# An antibody Fv against an Asgard Amphi-Trp protein

The surface covered by this antibody Fv combines a helix rich in charged side chains with neighbouring loops and strands that mix acidic and nonpolar residues. It belongs to an Amphi-Trp domain-containing protein from the Asgard group, and the sequence shown may be a single domain.

Target: MDIDQFEFEEELTQNALADLLEKVADEIRKGESLELPMPSLREGVITLPLNEPIETGIEVKLRKSKIRLNIALGWTRFDFAEVGD

Starting design: VH: EVQLQESGPSLVKPSQTLSLTCSVTGDSISNYRVSWIRKFPGNKLEYMGYINSAGSIYYHPSLKSRISITRDTSKNQYYLQLNSVTTEDTATYYCARSYLDYWGQGTSVTVSS VL: DIVLTQSPATLSVTPGDSVSLSCRASQSATFFLHWYQQKSHESPRLLIKYAAALESGIPSRFSGSGSGTDFTLSINSVETEDFGMYFCQQSFSLPYTFGGGTKLEIK

Co-folded model of the target and the binder:
Amino acid sequence: MDIDQFEFEEELTQNALADLLEKVADEIRKGESLELPMPSLREGVITLPLNEPIETGIEVKLRKSKIRLNIALGWTRFDFAEVGD
Amino acid sequence: EVQLQESGPSLVKPSQTLSLTCSVTGDSISNYRVSWIRKFPGNKLEYMGYINSAGSIYYHPSLKSRISITRDTSKNQYYLQLNSVTTEDTATYYCARSYLDYWGQGTSVTVSS
Amino acid sequence: DIVLTQSPATLSVTPGDSVSLSCRASQSATFFLHWYQQKSHESPRLLIKYAAALESGIPSRFSGSGSGTDFTLSINSVETEDFGMYFCQQSFSLPYTFGGGTKLEIK
């Protein structure tokens, strides 16, 4: 497999989700790295170095009984900057 | 290195207002949430509330009618005000940054006649 | 509110022993459970975040495990500087709550 993929799926209260997103916002604003909880890892977190520009996508799918909101963020890793993004 | 330090009176009379200051050095407070936590005699900790980087505020429901949390970003300070105190408000008061990863040294407050 | 019950209330050990401290939640906190150490005359210090993630600068003899309602803090080979109070705290649901603490003391 050419890529590493890490994920978790959990049901959160509105308050727990808001706290997590606020943490993400604070860390993005600081501009150094983004640390996310990742229980599947032995270390329990994953730390991502930030790099501008940040490609940002928002997708909303409205179904009869469900709403899906996807927020996708992406950027070039530091050591691949010559490839562009 | 970030440091938080609480300051204020160590003795307050019942029915008065407790006012505390959290002074921050080593970083700008505009980037962080700050929380107030108190520790009662007997080692019980209570989360009192926060003010976040956007200025949004949360108060513990049991304190909501008498608590105020504010900040002054130009002074790099946070403030706690607790009105109408009783002896049950006797505690050590802490400010803590972000998601409680840095705590101040605490300030002991006694509410007594 | 999520009530956190810590056990034992006091744990007496000799340096070099390995110990486990329990925190049980009255309802699920998923992995939003954190551990703090407070030594005499000091402020609390974050040890473990999100049940199992070691905070930067914390010795690797500390570890956390669990999810949902049952959580454990483990210390492999307790050192003399480890004696003090240990608290769990949940951030899953407001108001955030703390456990009643476990005192780790020298036997």
């Amino acid at each position: 497999m050419d890529i590493d993929q890490f994920e978790f799926e959990e049901e959160l209260t509105q308050n727990a989700l808001a706290d997590l997103l606020e943490k993400v916002a604070d860390e993005i604003r600081k501009g150094e790295s983004l640390e996310l909880p990742m229980p599947s890892l032995r270390e329990g977190v994953i730390t991502l170095p930030l790099n501008e520009p940040i490609e940002t996508g928002i997708e909303v799918k409205l179904r009869k009984s469900k709403i899906r909101l996807n927020i996708a963020l992406g950027w070039t890793r530091f050591d691949f900057a010559e490839v562009g993004d | 290195e970030v440091q938080l330090q609480e300051s204020g009176p160590s003795l307050v009379k019942p029915s008065q207002t407790l006012s505390l200051t959290c002074s921050v050095t080593g970083d700008s407070i505009s980037n962080y949430r700050v929380s107030w936590i108190r520790k009662f005699p007997g080692n019980k900790l209570e989360y009192m509330g926060y003010i976040n980087s956007a200025g949004s505020i949360y108060y513990h429901p049991s304190l909501k009618s008498r608590i105020s949390i504010t900040r002054d970003t130009s002074k790099n300070q946070y403030y706690l005000q607790l009105n109408s105190v009783t002896t049950e408000d006797t505690a050590t008061y802490y400010c803590a940054r972000s998601y409680l990863d840095y705590w101040g040294q605490g300030t002991s407050v006694t509410v007594s006649s | 509110d999520i009530v956190l019950t810590q056990s034992p209330a006091t744990l007496s050990v000799t340096p070099g022993d390995s110990v486990s401290l329990s925190c049980r939640a009255s309802q699920s906190a998923t992995f939003f459970l954190h551990w703090y150490q407070q030594k005499s005359h000091e402020s609390p210090r974050l040890l473990i975040k999100y049940a199992a993630a070691l905070e930067s600068g914390i010795p690797s003899r500390f570890s956390g495990s669990g999810s949902g309602t049952d959580f454990t803090l483990s210390i492999n080979s307790v050192e003399t500087e480890d004696f003090g109070m240990y608290f769990c705290q949940q951030s899953f649901s407001l108001p955030y709550t703390f456990g009643g603490g476990t005192k780790l003391e020298i036997k």

Numbering runs sequentially along each chain, rather than by an antibody scheme. All structures and binding effects here are computed, not measured. Each mutant is built on and compared with the current lead, initially the starting design.

## 1. Heavy R33->Y

Heavy R33, in CDR-H1, forms salt bridges with D19 and E22 on the target helix. With tyrosine there, the modelled interaction gets weaker, and the substitution is dropped. The model cannot place this mutant reliably, so its contacts are unknown. Losing the positive charge facing two carboxylates is the likely cost.

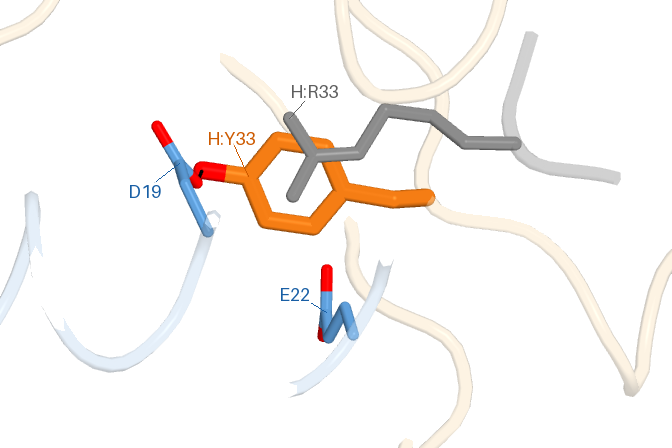
Heavy R33->Y beside target D19 and E22, with the old side chain gray, the new one orange and target residues blue. Throughout, dashed lines are the polar contacts of just the one model drawn; a bond that most other predictions lack is treated as absent in the text.

## 2. Light A53->Y

Light A53, in CDR-L2, rests against target G44. The tyrosine mutant is less likely to bind, by the model, so alanine stays. No trustworthy arrangement of the complex emerges, but a ring may be too bulky where a methyl group lies close to the target loop.

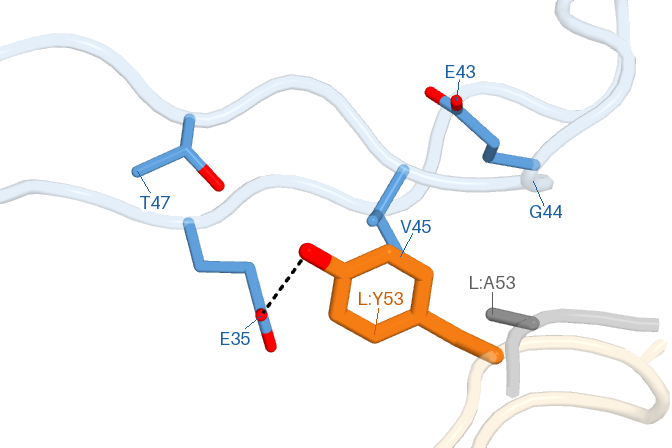
Light A53->Y with target E35, E43, G44, V45 and T47.

## 3. Light A52->K

Light A52, also in CDR-L2, only grazes target E43. Lysine is predicted to strengthen binding, and this mutant becomes the current lead. K52 hydrogen-bonds to the backbone of target P39 and L41 and lies against P39 and G44, while light A53 gains contact with target V45. The long side chain probably helps by bringing its amino group to backbone carbonyls that alanine cannot engage.

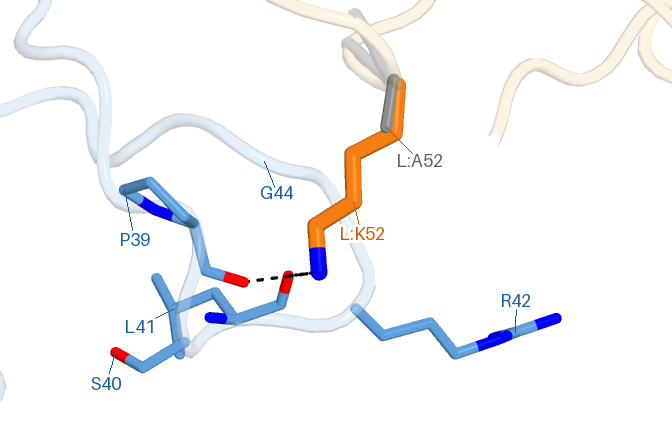
Light A52->K with target P39, S40, L41, R42 and G44.

## 4. Light F31->H

Light F31, in CDR-L1, sits against target F8, E10, P37 and P39. The histidine mutant is predicted to bind more weakly and is set aside. H31 hydrogen-bonds to E10 and still touches P39, but loses F8 and P37. One polar bond apparently does not repay the loss of nonpolar contact.

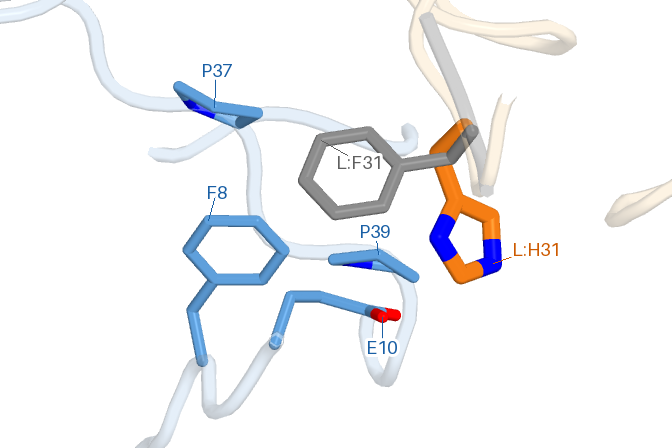
Light F31->H with target F8, E10, P37 and P39.

## 5. Heavy S53->D

In the current lead, heavy S53 of CDR-H2 hydrogen-bonds to target D26. Aspartate leaves predicted binding about the same, and serine is retained. D53 gives up that bond and only brushes target E22 and R29, which suggests that the bond contributes little or that its loss is offset.

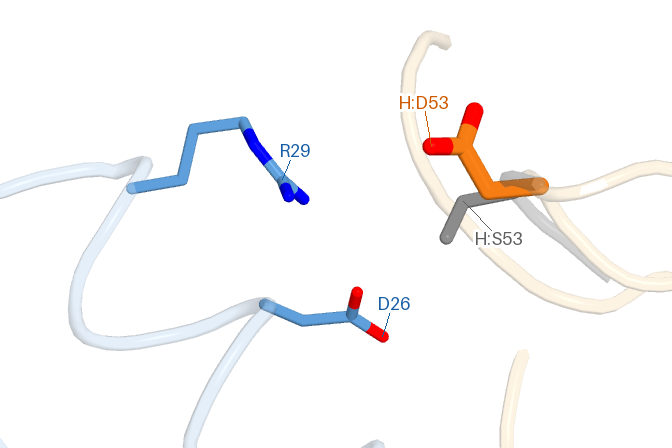
Heavy S53->D with target D26 and R29.

## 6. Light S93->D

Light S93, in CDR-L3, has no lasting contact with the target. With aspartate, the modelled interaction gets stronger, and the substitution is carried forward. D93 hydrogen-bonds to target N15, whose amide is a suitable donor for a carboxylate. That new bond may account for the gain.

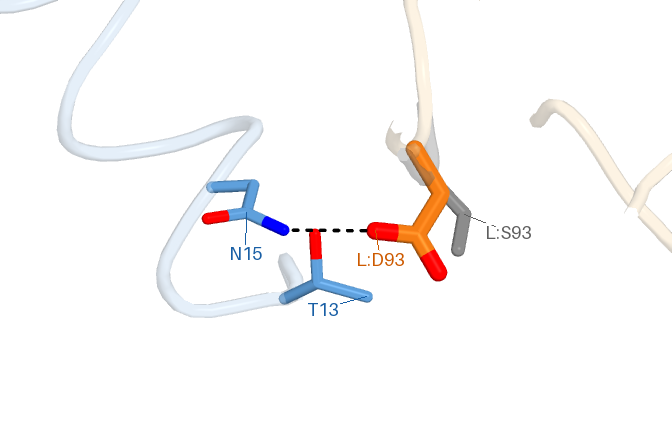
Light S93->D with target T13 and N15.

## 7. Light T30->S

Light T30, in CDR-L1, leans on target E10. Serine makes no clear difference to predicted binding, so threonine stays. S30 hydrogen-bonds to E10, while elsewhere heavy Y99 loses its hydrogen bond to the backbone of target K23. The changes may cancel, or both may be minor.

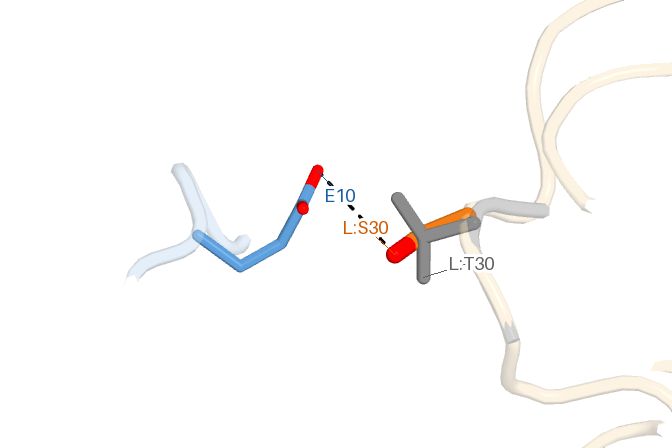
Light T30->S beside target E10.

## 8. Heavy Y32->E + heavy Y99->F

Heavy Y32, in CDR-H1, makes marginal contact with target D26 and K30. Heavy Y99, in CDR-H3, lies against target K23 and hydrogen-bonds to its backbone. The double mutant is expected to be a stronger binder and becomes the current lead.

E32 forms a salt bridge with K30, while F99, lacking the hydroxyl, settles against target D19, E22 and K23. Charge pairing and a broader fit of the ring along the helix are both plausible benefits, but neither substitution is tested alone, so the credit cannot be divided.

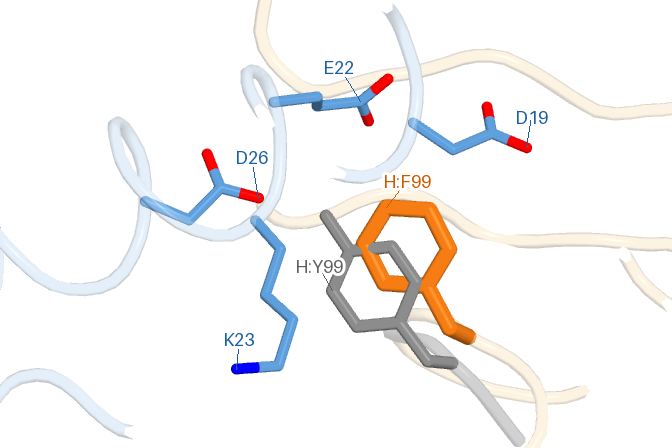
Heavy Y99->F with target D19, E22, K23 and D26.

## 9. Light F31->L + light Y50->N

Light F31 covers target F8, E10, P37 and P39, and light Y50, in CDR-L2, also meets P37. Replacing both is predicted to weaken binding, and neither substitution is kept. L31 reaches only F8 and P39, while N50 still touches P37. Removing two rings probably leaves this largely nonpolar patch less well covered, though either change could dominate.

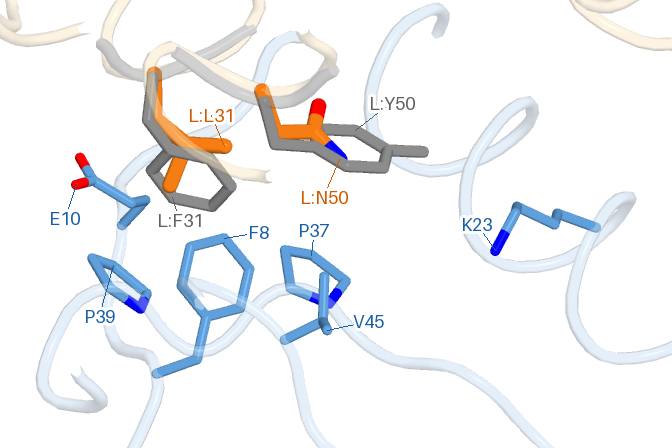
Light F31->L + light Y50->N with target F8, E10, K23, P37, P39 and V45.

## 10. Light F92->Y

Light F92, in CDR-L3, contacts target L12, T13 and A16, and its backbone hydrogen-bonds to T13. The modelled interaction is essentially unchanged with tyrosine, and the current lead stands. Y92 keeps the L12 and T13 interactions, loses A16 and adds a hydrogen bond to the backbone of target E11. That bond may be worth little more than the bonds to water it replaces.

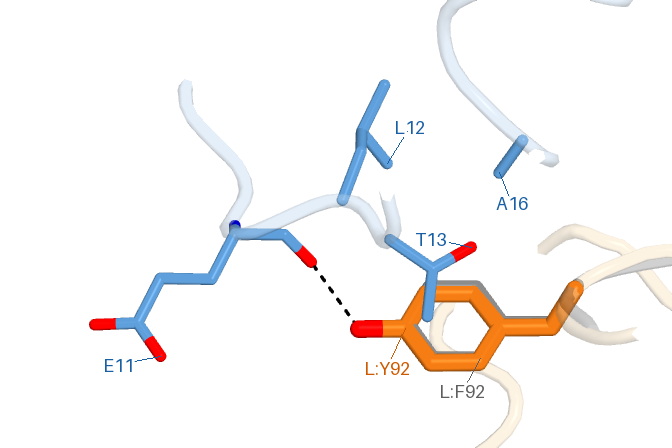
Light F92->Y with target E11, L12, T13 and A16.

## 11. Light F32->L

Light F32, in CDR-L1, presses against target L12. The leucine mutant is predicted to bind more tightly and takes over as the current lead. L32 only skims target L12 and A16, so its own contacts do not explain the gain. Light Y50 now reaches target V45, hinting that the smaller side chain lets neighbouring loops settle closer.

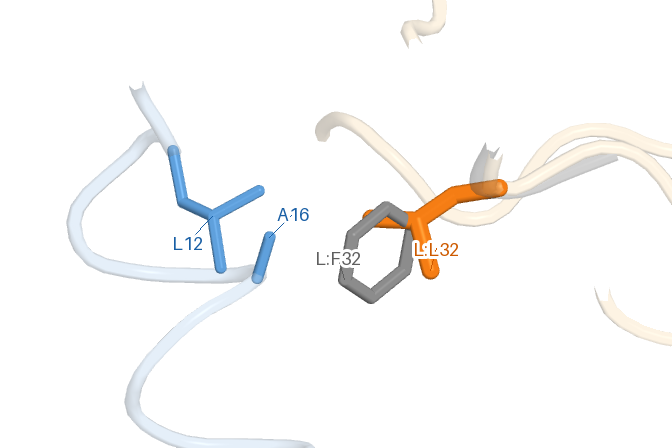
Light F32->L with target L12 and A16.

## 12. Heavy S98->G + light F92->Y

Heavy S98, in CDR-H3, makes no consistent target contact. Light F92 now touches target L12 and T13 and keeps its backbone bond to T13. Together, the substitutions leave predicted binding much as it was, and neither is adopted. G98 also stays clear of the target, and Y92 again adds a bond to the backbone of target E11, with no evident benefit.

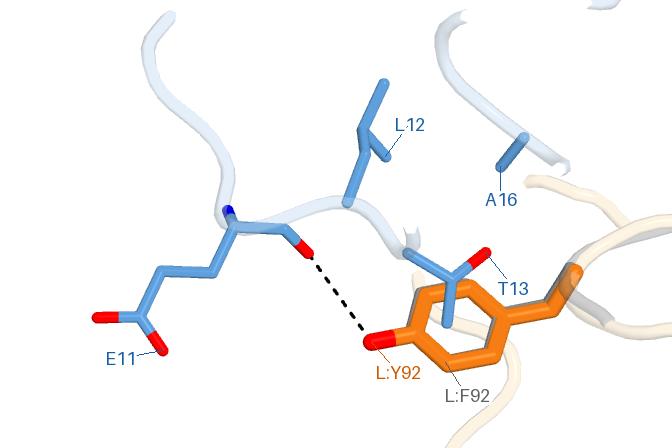
Light F92->Y, from the double mutant, with target E11, L12, T13 and A16.

## 13. Light F92->Y

Here light F92, which contacts target L12 and T13, is replaced alone in the lead carrying light L32. The mutant is about as likely to bind, by the model, so phenylalanine remains. Y92 preserves the existing contacts and again bonds to the backbone of target E11. The hydroxyl appears dispensable, and heavy S98->G is unlikely to be masking a gain in the previous mutant.

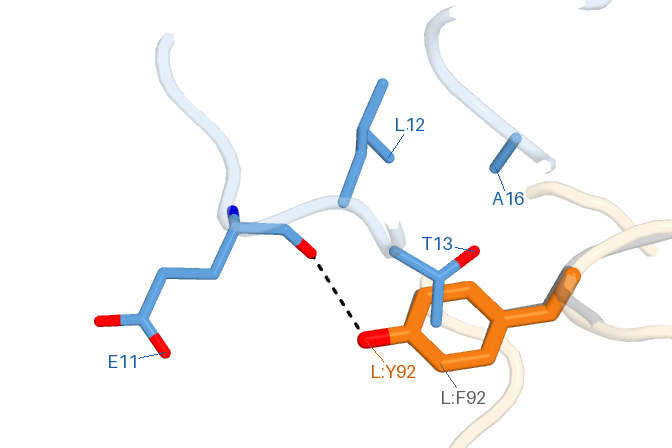
Light F92->Y, as a single substitution, with target E11, L12, T13 and A16.

## 14. Light F31->R

Light F31 still spans target F8, E10, P37 and P39. The arginine mutant is expected to be a weaker binder and is not kept. R31 forms a salt bridge with E10 and touches P39 but, like histidine, loses F8 and P37. Covering the nonpolar residues seems to matter more than pairing with the glutamate.

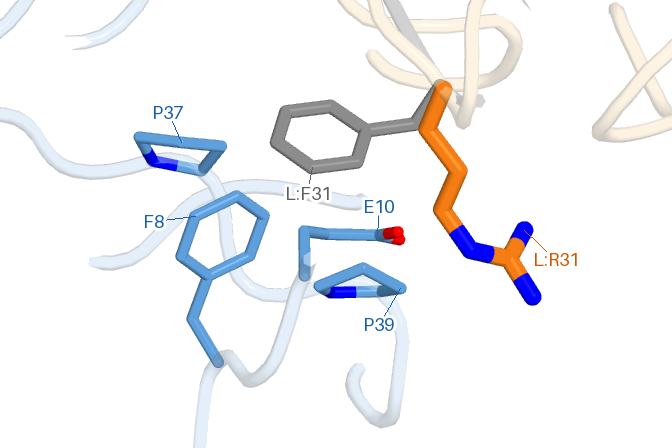
Light F31->R with target F8, E10, P37 and P39.

## 15. Heavy R33->L

Heavy R33 retains its salt bridges with target D19 and E22. With leucine, the modelled interaction gets much weaker, and arginine stays. L33 makes only glancing contact with E22, and other links to the target helix disappear: heavy E32 to K30, heavy S53 to D26 and heavy F99 to E22. Taken with the tyrosine result, this suggests that the arginine's charge anchors the heavy chain on the helix.

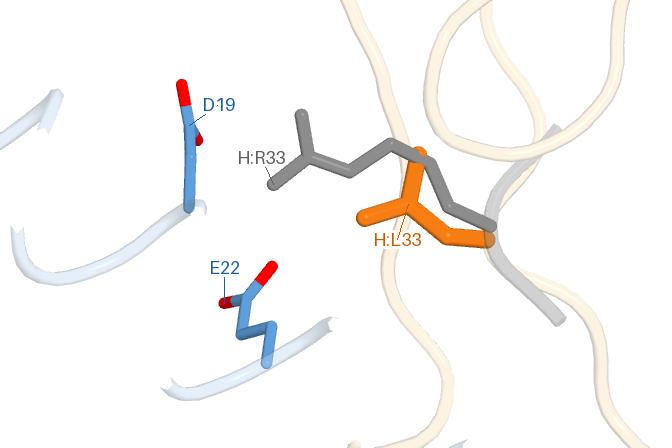
Heavy R33->L with target D19 and E22.

## The final design

The best design overall is mutant 11, which carries heavy Y32->E + heavy Y99->F + light F32->L + light A52->K + light S93->D. It is predicted to bind far more tightly than the starting design, and its interface is modelled with confidence.

Final design: VH: EVQLQESGPSLVKPSQTLSLTCSVTGDSISNERVSWIRKFPGNKLEYMGYINSAGSIYYHPSLKSRISITRDTSKNQYYLQLNSVTTEDTATYYCARSFLDYWGQGTSVTVSS VL: DIVLTQSPATLSVTPGDSVSLSCRASQSATFLLHWYQQKSHESPRLLIKYAKALESGIPSRFSGSGSGTDFTLSINSVETEDFGMYFCQQSFDLPYTFGGGTKLEIK

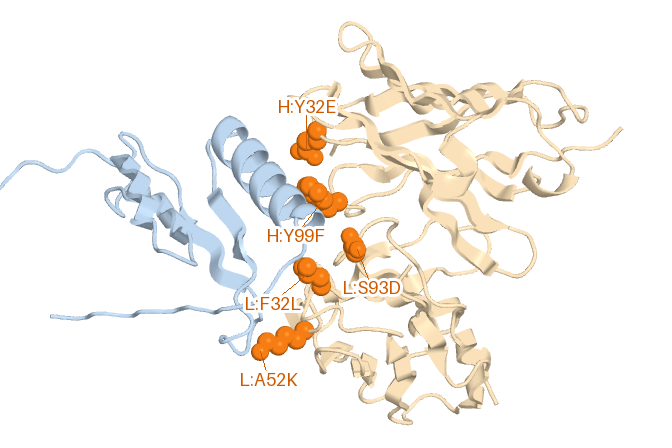
The whole final complex, with the target pale blue, the binder pale orange and side chains that differ from the start as orange spheres.

## What this target wants from a binder

Along the target helix, the predictions favor complementary charge. Arginine at heavy 33 pairs with target D19 and E22, supported by hydrogen bonds from light Y96 and heavy N52, respectively. Heavy E32 facing target K30 and heavy F99 lying along the helix are favored as a pair. Heavy R97 sits near the like-charged K30, a possible liability that remains untested.

On the target's loops and strands, the predictions favor phenylalanine at light 31 over F8, P37 and P39, with light Y50 against P37 and V45. They also favor a long hydrogen-bond donor, lysine, at light 52 and a small side chain at light 53. Light K49, in the framework, adds a salt bridge to target E35.

Near target L12, T13 and N15, either phenylalanine or tyrosine serves at light 92, and leucine is preferred to phenylalanine at light 32. Aspartate is favored at light 93, although in the final model it rests against T13 without the bond to N15.

The predictions argue against removing the charge at heavy 33, placing a bulky ring at light 53, or trading nonpolar coverage at light 31 for a polar link to target E10. An extra hydrogen bond alone, as at light 30 or light 92, does not assure stronger predicted binding.